Side-chain swaps in an antibody against the BAZ1A bromodomain

A glutamate juts from a helix of the BAZ1A bromodomain (UniProt Q9NRL2), and the heavy-chain loops of an antibody Fv gather around it. All structures here are predictions, and every effect on binding is computed from them, not measured.

The target sequence: GGVHELSAFEQLVVELVRHDDSWPFLKLVSKIQVPDYYDIIKKPIALNIIREKVNKCEYKLASEFIDDIELMFSNCFEYNPRNTSEAKAGTRLQAFFHIQAQKL

The starting antibody: VH: QVQLQESGPGLVKPSQTLSLTCTVSGGSIDSGYSWHWIRQHPGKGLEWIGSIYYSGRTDYNPSLKSLVTISADTSKNQFSLKLSSVTAADTAVYYCARGPYTSEHYYMDVWGQGTTVTVSS VL: DIQMTQSPSSVSASVGDRVTITCKASQSISSYVAWYQQKPGKAPEPLIYSASYLYSGVPSRFSGSGSGTDFTLTISSLQPEDFATYYCQQANSFPLTFGQGTKLEIK

The two are predicted to dock like this:
Amino acid sequence: GGVHELSAFEQLVVELVRHDDSWPFLKLVSKIQVPDYYDIIKKPIALNIIREKVNKCEYKLASEFIDDIELMFSNCFEYNPRNTSEAKAGTRLQAFFHIQAQKL
Amino acid sequence: QVQLQESGPGLVKPSQTLSLTCTVSGGSIDSGYSWHWIRQHPGKGLEWIGSIYYSGRTDYNPSLKSLVTISADTSKNQFSLKLSSVTAADTAVYYCARGPYTSEHYYMDVWGQGTTVTVSS
Amino acid sequence: DIQMTQSPSSVSASVGDRVTITCKASQSISSYVAWYQQKPGKAPEPLIYSASYLYSGVPSRFSGSGSGTDFTLTISSLQPEDFATYYCQQANSFPLTFGQGTKLEIK
Repeated sequence: GGVHELSAFEQLVVELVRHDDSWPFLKLVSKIQVPDYYDIIKKPIALNIIREKVNKCEYKLASEFIDDIELMFSNCFEYNPRNTSEAKAGTRLQAFFHIQAQKL
Repeated sequence: QVQLQESGPGLVKPSQTLSLTCTVSGGSIDSGYSWHWIRQHPGKGLEWIGSIYYSGRTDYNPSLKSLVTISADTSKNQFSLKLSSVTAADTAVYYCARGPYTSEHYYMDVWGQGTTVTVSS
Repeated sequence: DIQMTQSPSSVSASVGDRVTITCKASQSISSYVAWYQQKPGKAPEPLIYSASYLYSGVPSRFSGSGSGTDFTLTISSLQPEDFATYYCQQANSFPLTFGQGTKLEIK
């Protein structure tokens, strides 16, 4: 966790947000639009929240940052059946993330 | 940084229940990962036993399904294996492992050191 | 169940040699294969995921390729620390299954 590590976290989050498959992950799922989501998903998280945590220097270790991003994907796969657009987008973005995370 | 360590008795008698625990450090078991038990028989390859996910769901090798239970204790940051009615064929080195949770494909990116279990009278 | 067949079962090679290990799946698994290295008395260590992607810290002399049913692990210039047993694993469907292993020995 130094200043250059926090810059690396910000760069990675930006790359995830720019990816075509980021659309299910940009912000938290709406409880109004998807009422049962929060009955199933206990620890919700999204890219905007992760980016805010980077900006506030809340990640002390790269593993904490990686764990939040993995949780984001895991929630997607837990809630969405594998043949849905959300799950397919998640699979592609997670693969991209795994490549990018090697730079950390 | 994440480390996994197996613990439990090294010797178990036939017909008893084998009980092993994996302790996770440097990370949290209720993080969005999959947690696995794998064993390696003497002089043989690796066999996947089963998995537990951060959500509490489990998947088991069908060859062991009626005999195996995997559970998690988030307060202790541990997940456990119980294998009932053991025989000499269950003698193996037992590993716990972690991997990313995915919709389809599971790779083990962190492994414990392994613990040897011998089933003998 | 998807059967993973590795060949050869053992290979004897010298430092500096190029070594190729193959893994054949009993049905198509797309690119969902991983490779592990295991030294005696130690746990397996991850080398490659999704057929061709190296984990961080894995030397670049290791490479993986293949899709469908036929997969290879190549060590381009063998080093003393590479003498170990290598396993492939299919990650396509449950039950997860491993190849029988390939033991790489010093000549």

Numbering runs sequentially along each chain, without an antibody numbering scheme. The glutamate is target E78, met by heavy-chain Y54, S55, R57 and Y101. Heavy-chain D30 pairs with target K43, heavy-chain Y33 lies against target D67 and E70, and CDR-H3 reaches target F77, R82 and T91. The light chain covers target H98, I99 and Q102. Each step modifies the parent sequence, meaning the best design so far.

What does heavy-chain E104D + H105Q do to target engagement? It is predicted to weaken it. Heavy-chain E104 rests against target R82, which the shorter aspartate hardly reaches, and the glutamine gives up the histidine's faint contact with target T91. Heavy-chain Y101 also stops packing against target E78. Lost reach may contribute, but neither swap is tested alone, and the pair is dropped.

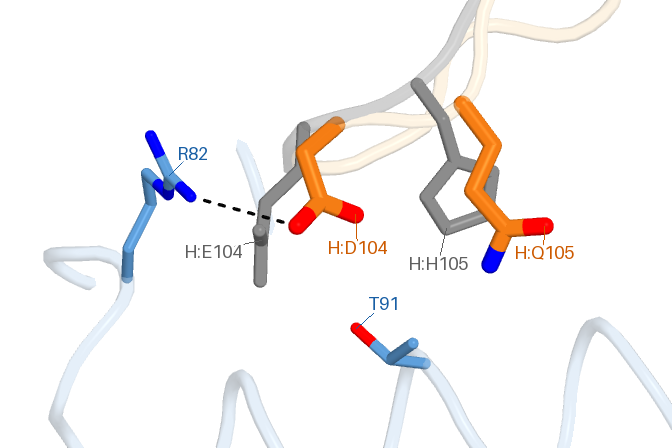
Heavy-chain E104D + H105Q beside target R82 and T91, with old side chains gray, new ones orange and target residues blue. Each close-up shows one of several predicted models, with close polar atoms joined by dashes; the text follows the consensus of the predictions, so the two can differ.

After heavy-chain E104D + light-chain S50W, how well does this antibody bind? Probably less well, though the prediction is uncertain. The tryptophan finds target A95, where the serine has no lasting partner, while the aspartate only grazes target R82 and T91. The added nonpolar contact apparently brings no net gain, and the parent sequence stands.

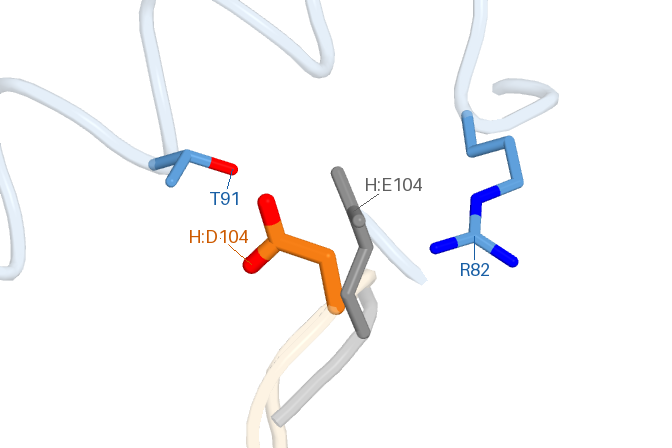
Heavy-chain E104D with target R82 and T91.

Can heavy-chain G32T + Y54N + Y101W be regarded as beneficial? No, it is predicted to be severely detrimental. In the parent sequence, the backbone of heavy-chain G32 hydrogen-bonds to target S74, heavy-chain Y54 fits against target L71, S74, N75 and E78, and heavy-chain Y101 bonds to target E78 and Q94. The variant cannot be placed reliably, so its contacts are unknown. Tyrosine combines a flat ring with a hydroxyl, which plausibly suits this polar helix face, but any of the swaps could be responsible. None is kept.

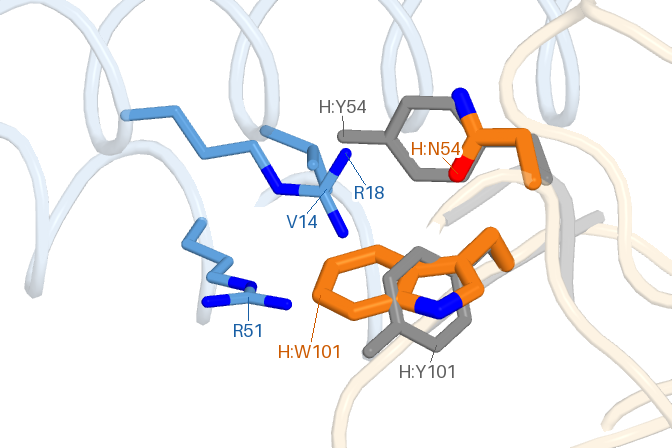
Heavy-chain Y101W + Y54N, with the old binder laid onto the new pose and target V14, R18 and R51 drawn.

Could heavy-chain E104D + H105Y boost affinity? No, predicted binding falls sharply. The aspartate leaves target R82, and the tyrosine merely skims target T91, Q94, A95 and H98, where the histidine brushes only T91. This variant differs from the first step's only at heavy-chain position 105, so tyrosine seems to fit there less well than glutamine, perhaps because its bulk finds no snug seat. Both swaps are discarded.

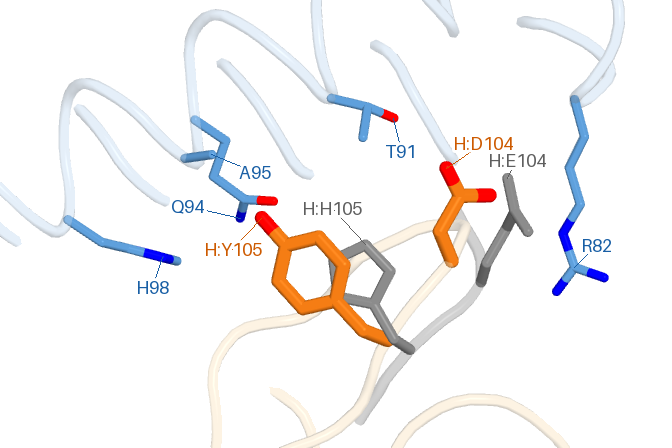
Heavy-chain E104D + H105Y with target R82, T91, Q94, A95 and H98.

Does heavy-chain R98K + S103A + E104D improve binding? Yes, according to the prediction. The alanine stays against target F77 but loses the serine's hydrogen bond to target T91, and this time the aspartate holds on to target R82. Neither residue at heavy-chain position 98 has a stable target contact, and heavy-chain Y101 loses its packing against target E78. A methyl group may suit the phenyl ring, but the contacts do not really explain the gain. All three swaps enter the parent sequence.

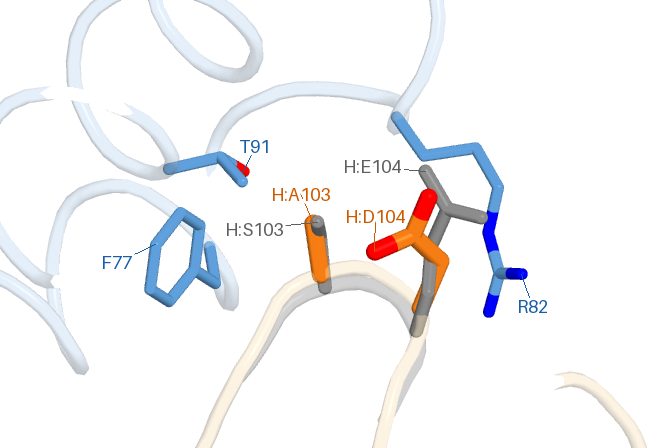
Heavy-chain S103A + E104D with target F77, R82 and T91.

What is the consequence of heavy-chain S34G + K98R + A103S? Slightly weaker predicted engagement. The serine still meets target F77 and adds a backbone hydrogen bond to target R82, while heavy-chain D104 slips off that arginine. Heavy-chain R98 just brushes target D67, and heavy-chain position 34 has no steady contact either way. This near-even trade may explain the small change, and the swaps are set aside.

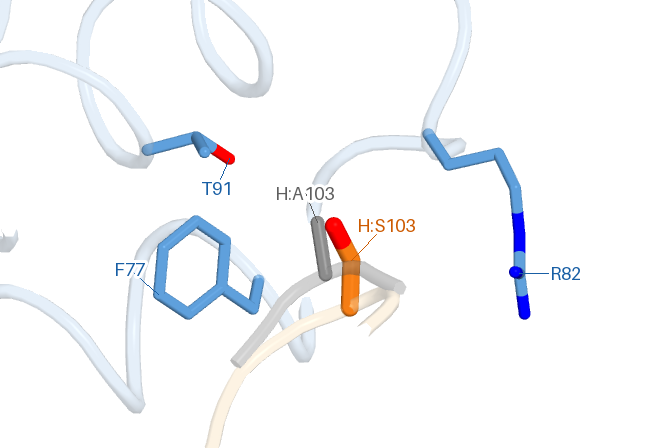
Heavy-chain A103S with target F77, R82 and T91.

After heavy-chain D59E + A103G, how well does the antibody bind? Far less well in the model. Heavy-chain position 59 stays out of contact, while glycine nearly lets go of target F77. Heavy-chain Y54, S55 and P100 lose interactions with target N75, E78 and H98 respectively, although heavy-chain S31 gains target D67. Glycine removes a packing surface and may also loosen the loop. The parent sequence is retained.

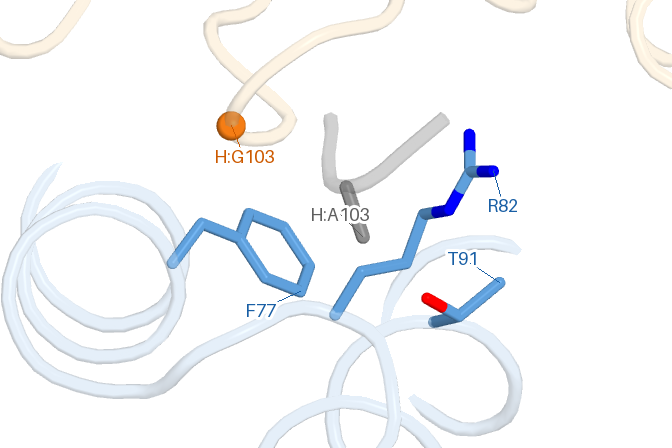
Heavy-chain A103G with target F77, R82 and T91.

Can heavy-chain K98R + A103G + H105R be counted as helpful? No, the computed effect is strongly detrimental. Glycine again hardly reaches target F77, and heavy-chain R98 finds no partner. Heavy-chain R105 hydrogen-bonds to target T91 but presses its positive charge close to target R82, and heavy-chain Y54 loses its bonds to the backbone of target S74 and N75. The recurring glycine and the charge repulsion are both plausible causes. Nothing is carried forward.

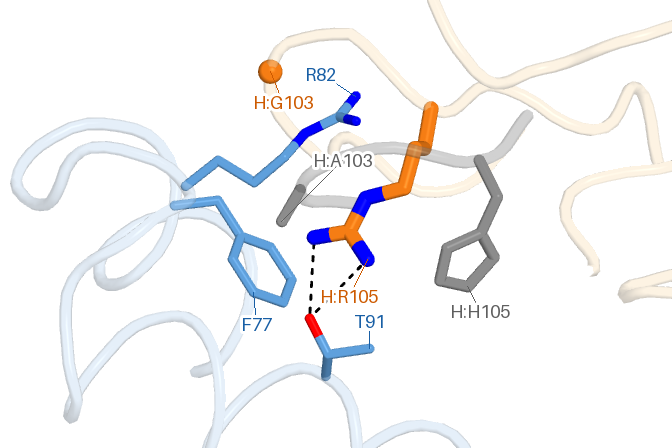
Heavy-chain H105R + A103G with target F77, R82 and T91.

Could heavy-chain A103L strengthen binding? No, it is expected to stay about level. Leucine keeps target F77, extends to target R82 and A87, and bonds to R82 through the backbone, but heavy-chain D104 loses its hold on that residue. The position evidently has room for a larger side chain, with gains and losses perhaps cancelling. Alanine stays.

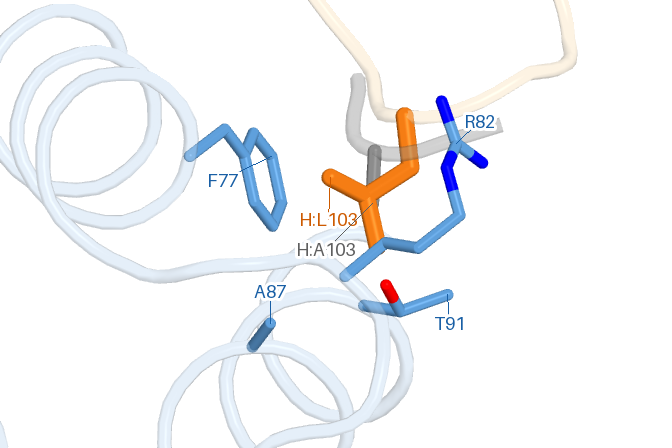
Heavy-chain A103L with target F77, R82, A87 and T91.

Does heavy-chain K98R + T102Y + A103S improve binding? No, it makes predicted binding much worse. Heavy-chain T102 only grazes target F77 and Q94, whereas the tyrosine lies against target Q94 and H98 and hydrogen-bonds to the latter. The serine keeps target F77, and the arginine brushes target D67. Those two swaps also appear in the sixth step, which costs little, so suspicion falls on the tyrosine, although its new contacts do not explain the loss. The parent sequence is unchanged.

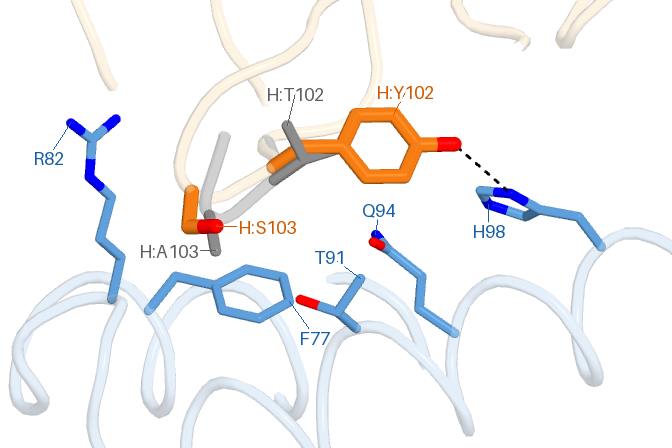
Heavy-chain A103S + T102Y with target F77, R82, T91, Q94 and H98.

How does heavy-chain G27H + D59E + A103T affect engagement? It is predicted to strengthen it. The histidine rests on target D67 and hydrogen-bonds to it, where glycine offers nothing. Threonine, with both a methyl and a hydroxyl, keeps target F77 and restores the bond to target T91. Heavy-chain E59 still makes no steady contact, and its presence here points to the glycine as the problem in the seventh step.

Elsewhere, heavy-chain S31 gains a bond to target K43 and heavy-chain Y101 settles back against target E78, while packing against target L71 and R82 is lost. The histidine and threonine may each contribute, and all three swaps join the parent sequence.

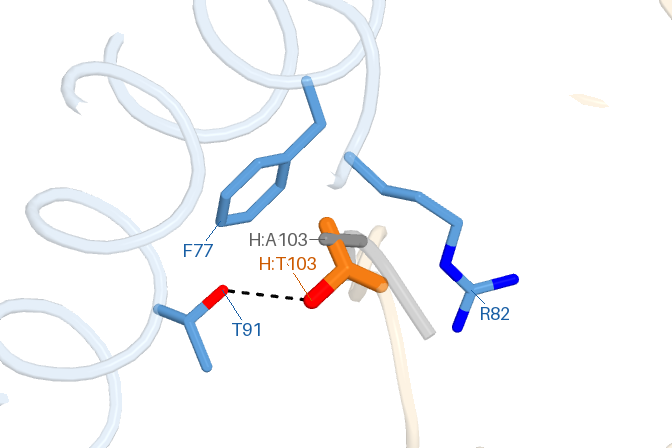
Heavy-chain A103T with target F77, R82 and T91.

After heavy-chain S31Y + K98R + H105N, how well does the antibody bind? Better than before, by prediction. The tyrosine trades the serine's hydrogen bond to target K43 for packing across target K43, D68 and L71, plus a bond to D68. Heavy-chain R98 now forms a salt bridge with target D67, which it does not do in earlier backgrounds. Heavy-chain position 105 has no stable contact before or after, but heavy-chain Y107 gains target H98 and heavy-chain Y54 regains target L71. Fuller coverage of the acidic helix is a likely reason, though no swap is isolated. All three are kept.

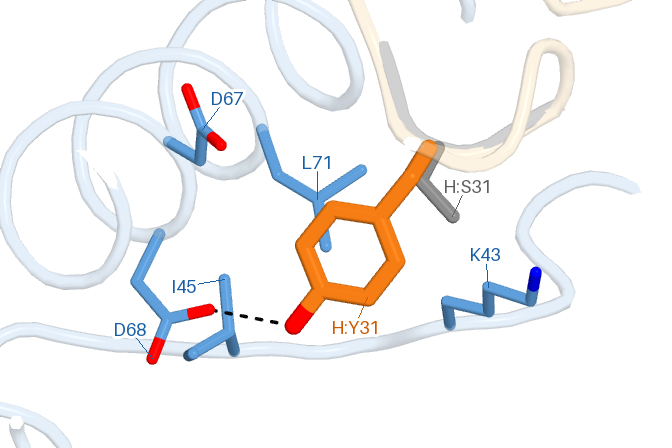
Heavy-chain S31Y with target K43, I45, D67, D68 and L71.

Can heavy-chain Y33N + light-chain Y53L be regarded as beneficial? No, it is highly detrimental in the model. The asparagine retains none of the tyrosine's contacts with target D67, E70 and S74, and the leucine loses target I99. The antibody shifts, taking heavy-chain H27 off target D67 and heavy-chain P100 off target H98. One or both rings probably help set the pose, and both remain in the parent sequence.

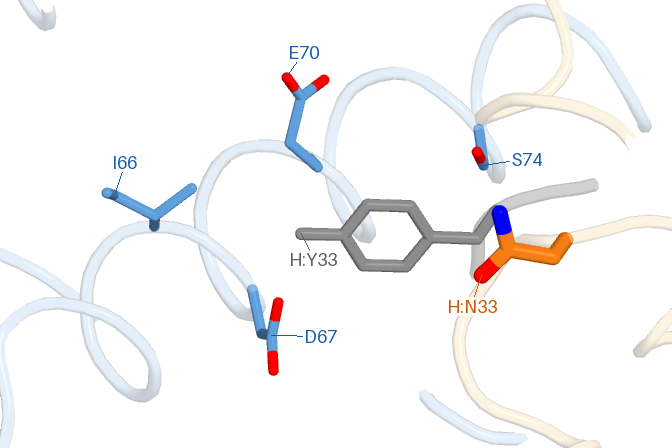
Heavy-chain Y33N with target I66, D67, E70 and S74.

Could light-chain Y53H boost affinity? No, predicted binding stays roughly level. Histidine lies against target I99 as tyrosine does, suggesting that a smaller flat ring suffices. This does not settle whether leucine alone would be tolerated. The tyrosine is retained.

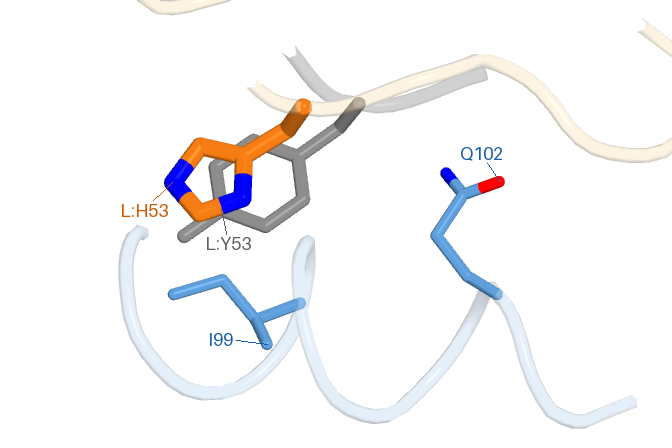
Light-chain Y53H with target I99 and Q102.

The best design comes from the twelfth step and is predicted to bind far better than the start. It carries heavy-chain G27H + S31Y + D59E + S103T + E104D + H105N, with arginine restored at heavy-chain position 98 and the light chain unchanged.

Its sequence: VH: QVQLQESGPGLVKPSQTLSLTCTVSGHSIDYGYSWHWIRQHPGKGLEWIGSIYYSGRTEYNPSLKSLVTISADTSKNQFSLKLSSVTAADTAVYYCARGPYTTDNYYMDVWGQGTTVTVSS VL: DIQMTQSPSSVSASVGDRVTITCKASQSISSYVAWYQQKPGKAPEPLIYSASYLYSGVPSRFSGSGSGTDFTLTISSLQPEDFATYYCQQANSFPLTFGQGTKLEIK

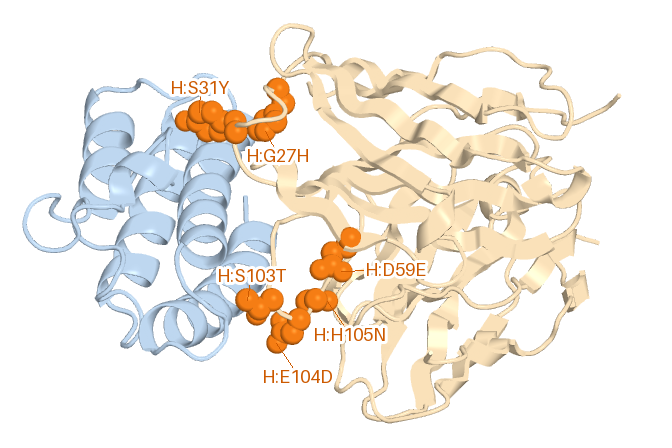
The whole final complex, with the target pale blue, the binder pale orange and side chains that differ from the start as orange spheres.

Against this target, the predictions favor rings that can also hydrogen-bond, laid along the helix from target D67 to E78: heavy-chain H27, Y31, Y33, Y54 and Y101. Complementary charges flank them, with heavy-chain R98, R57 and D30 facing target D67, E78 and K43 respectively. Heavy-chain position 103 appears to need a side chain against target F77. Alanine and leucine serve about equally, and the best design uses threonine, which also bonds to target T91. Heavy-chain P100 and Y107 and light-chain Y49 cover target H98, while either tyrosine or histidine at light-chain position 53 suits target I99.

The predictions disfavor designs that replace heavy-chain Y33 or Y54 with a small polar residue, put glycine at heavy-chain position 103, add bulk at heavy-chain position 102 or 105, or bring a positive charge beside target R82. Each of these warnings rests on swaps made in combination, and extra contacts alone are no assurance of better predicted binding.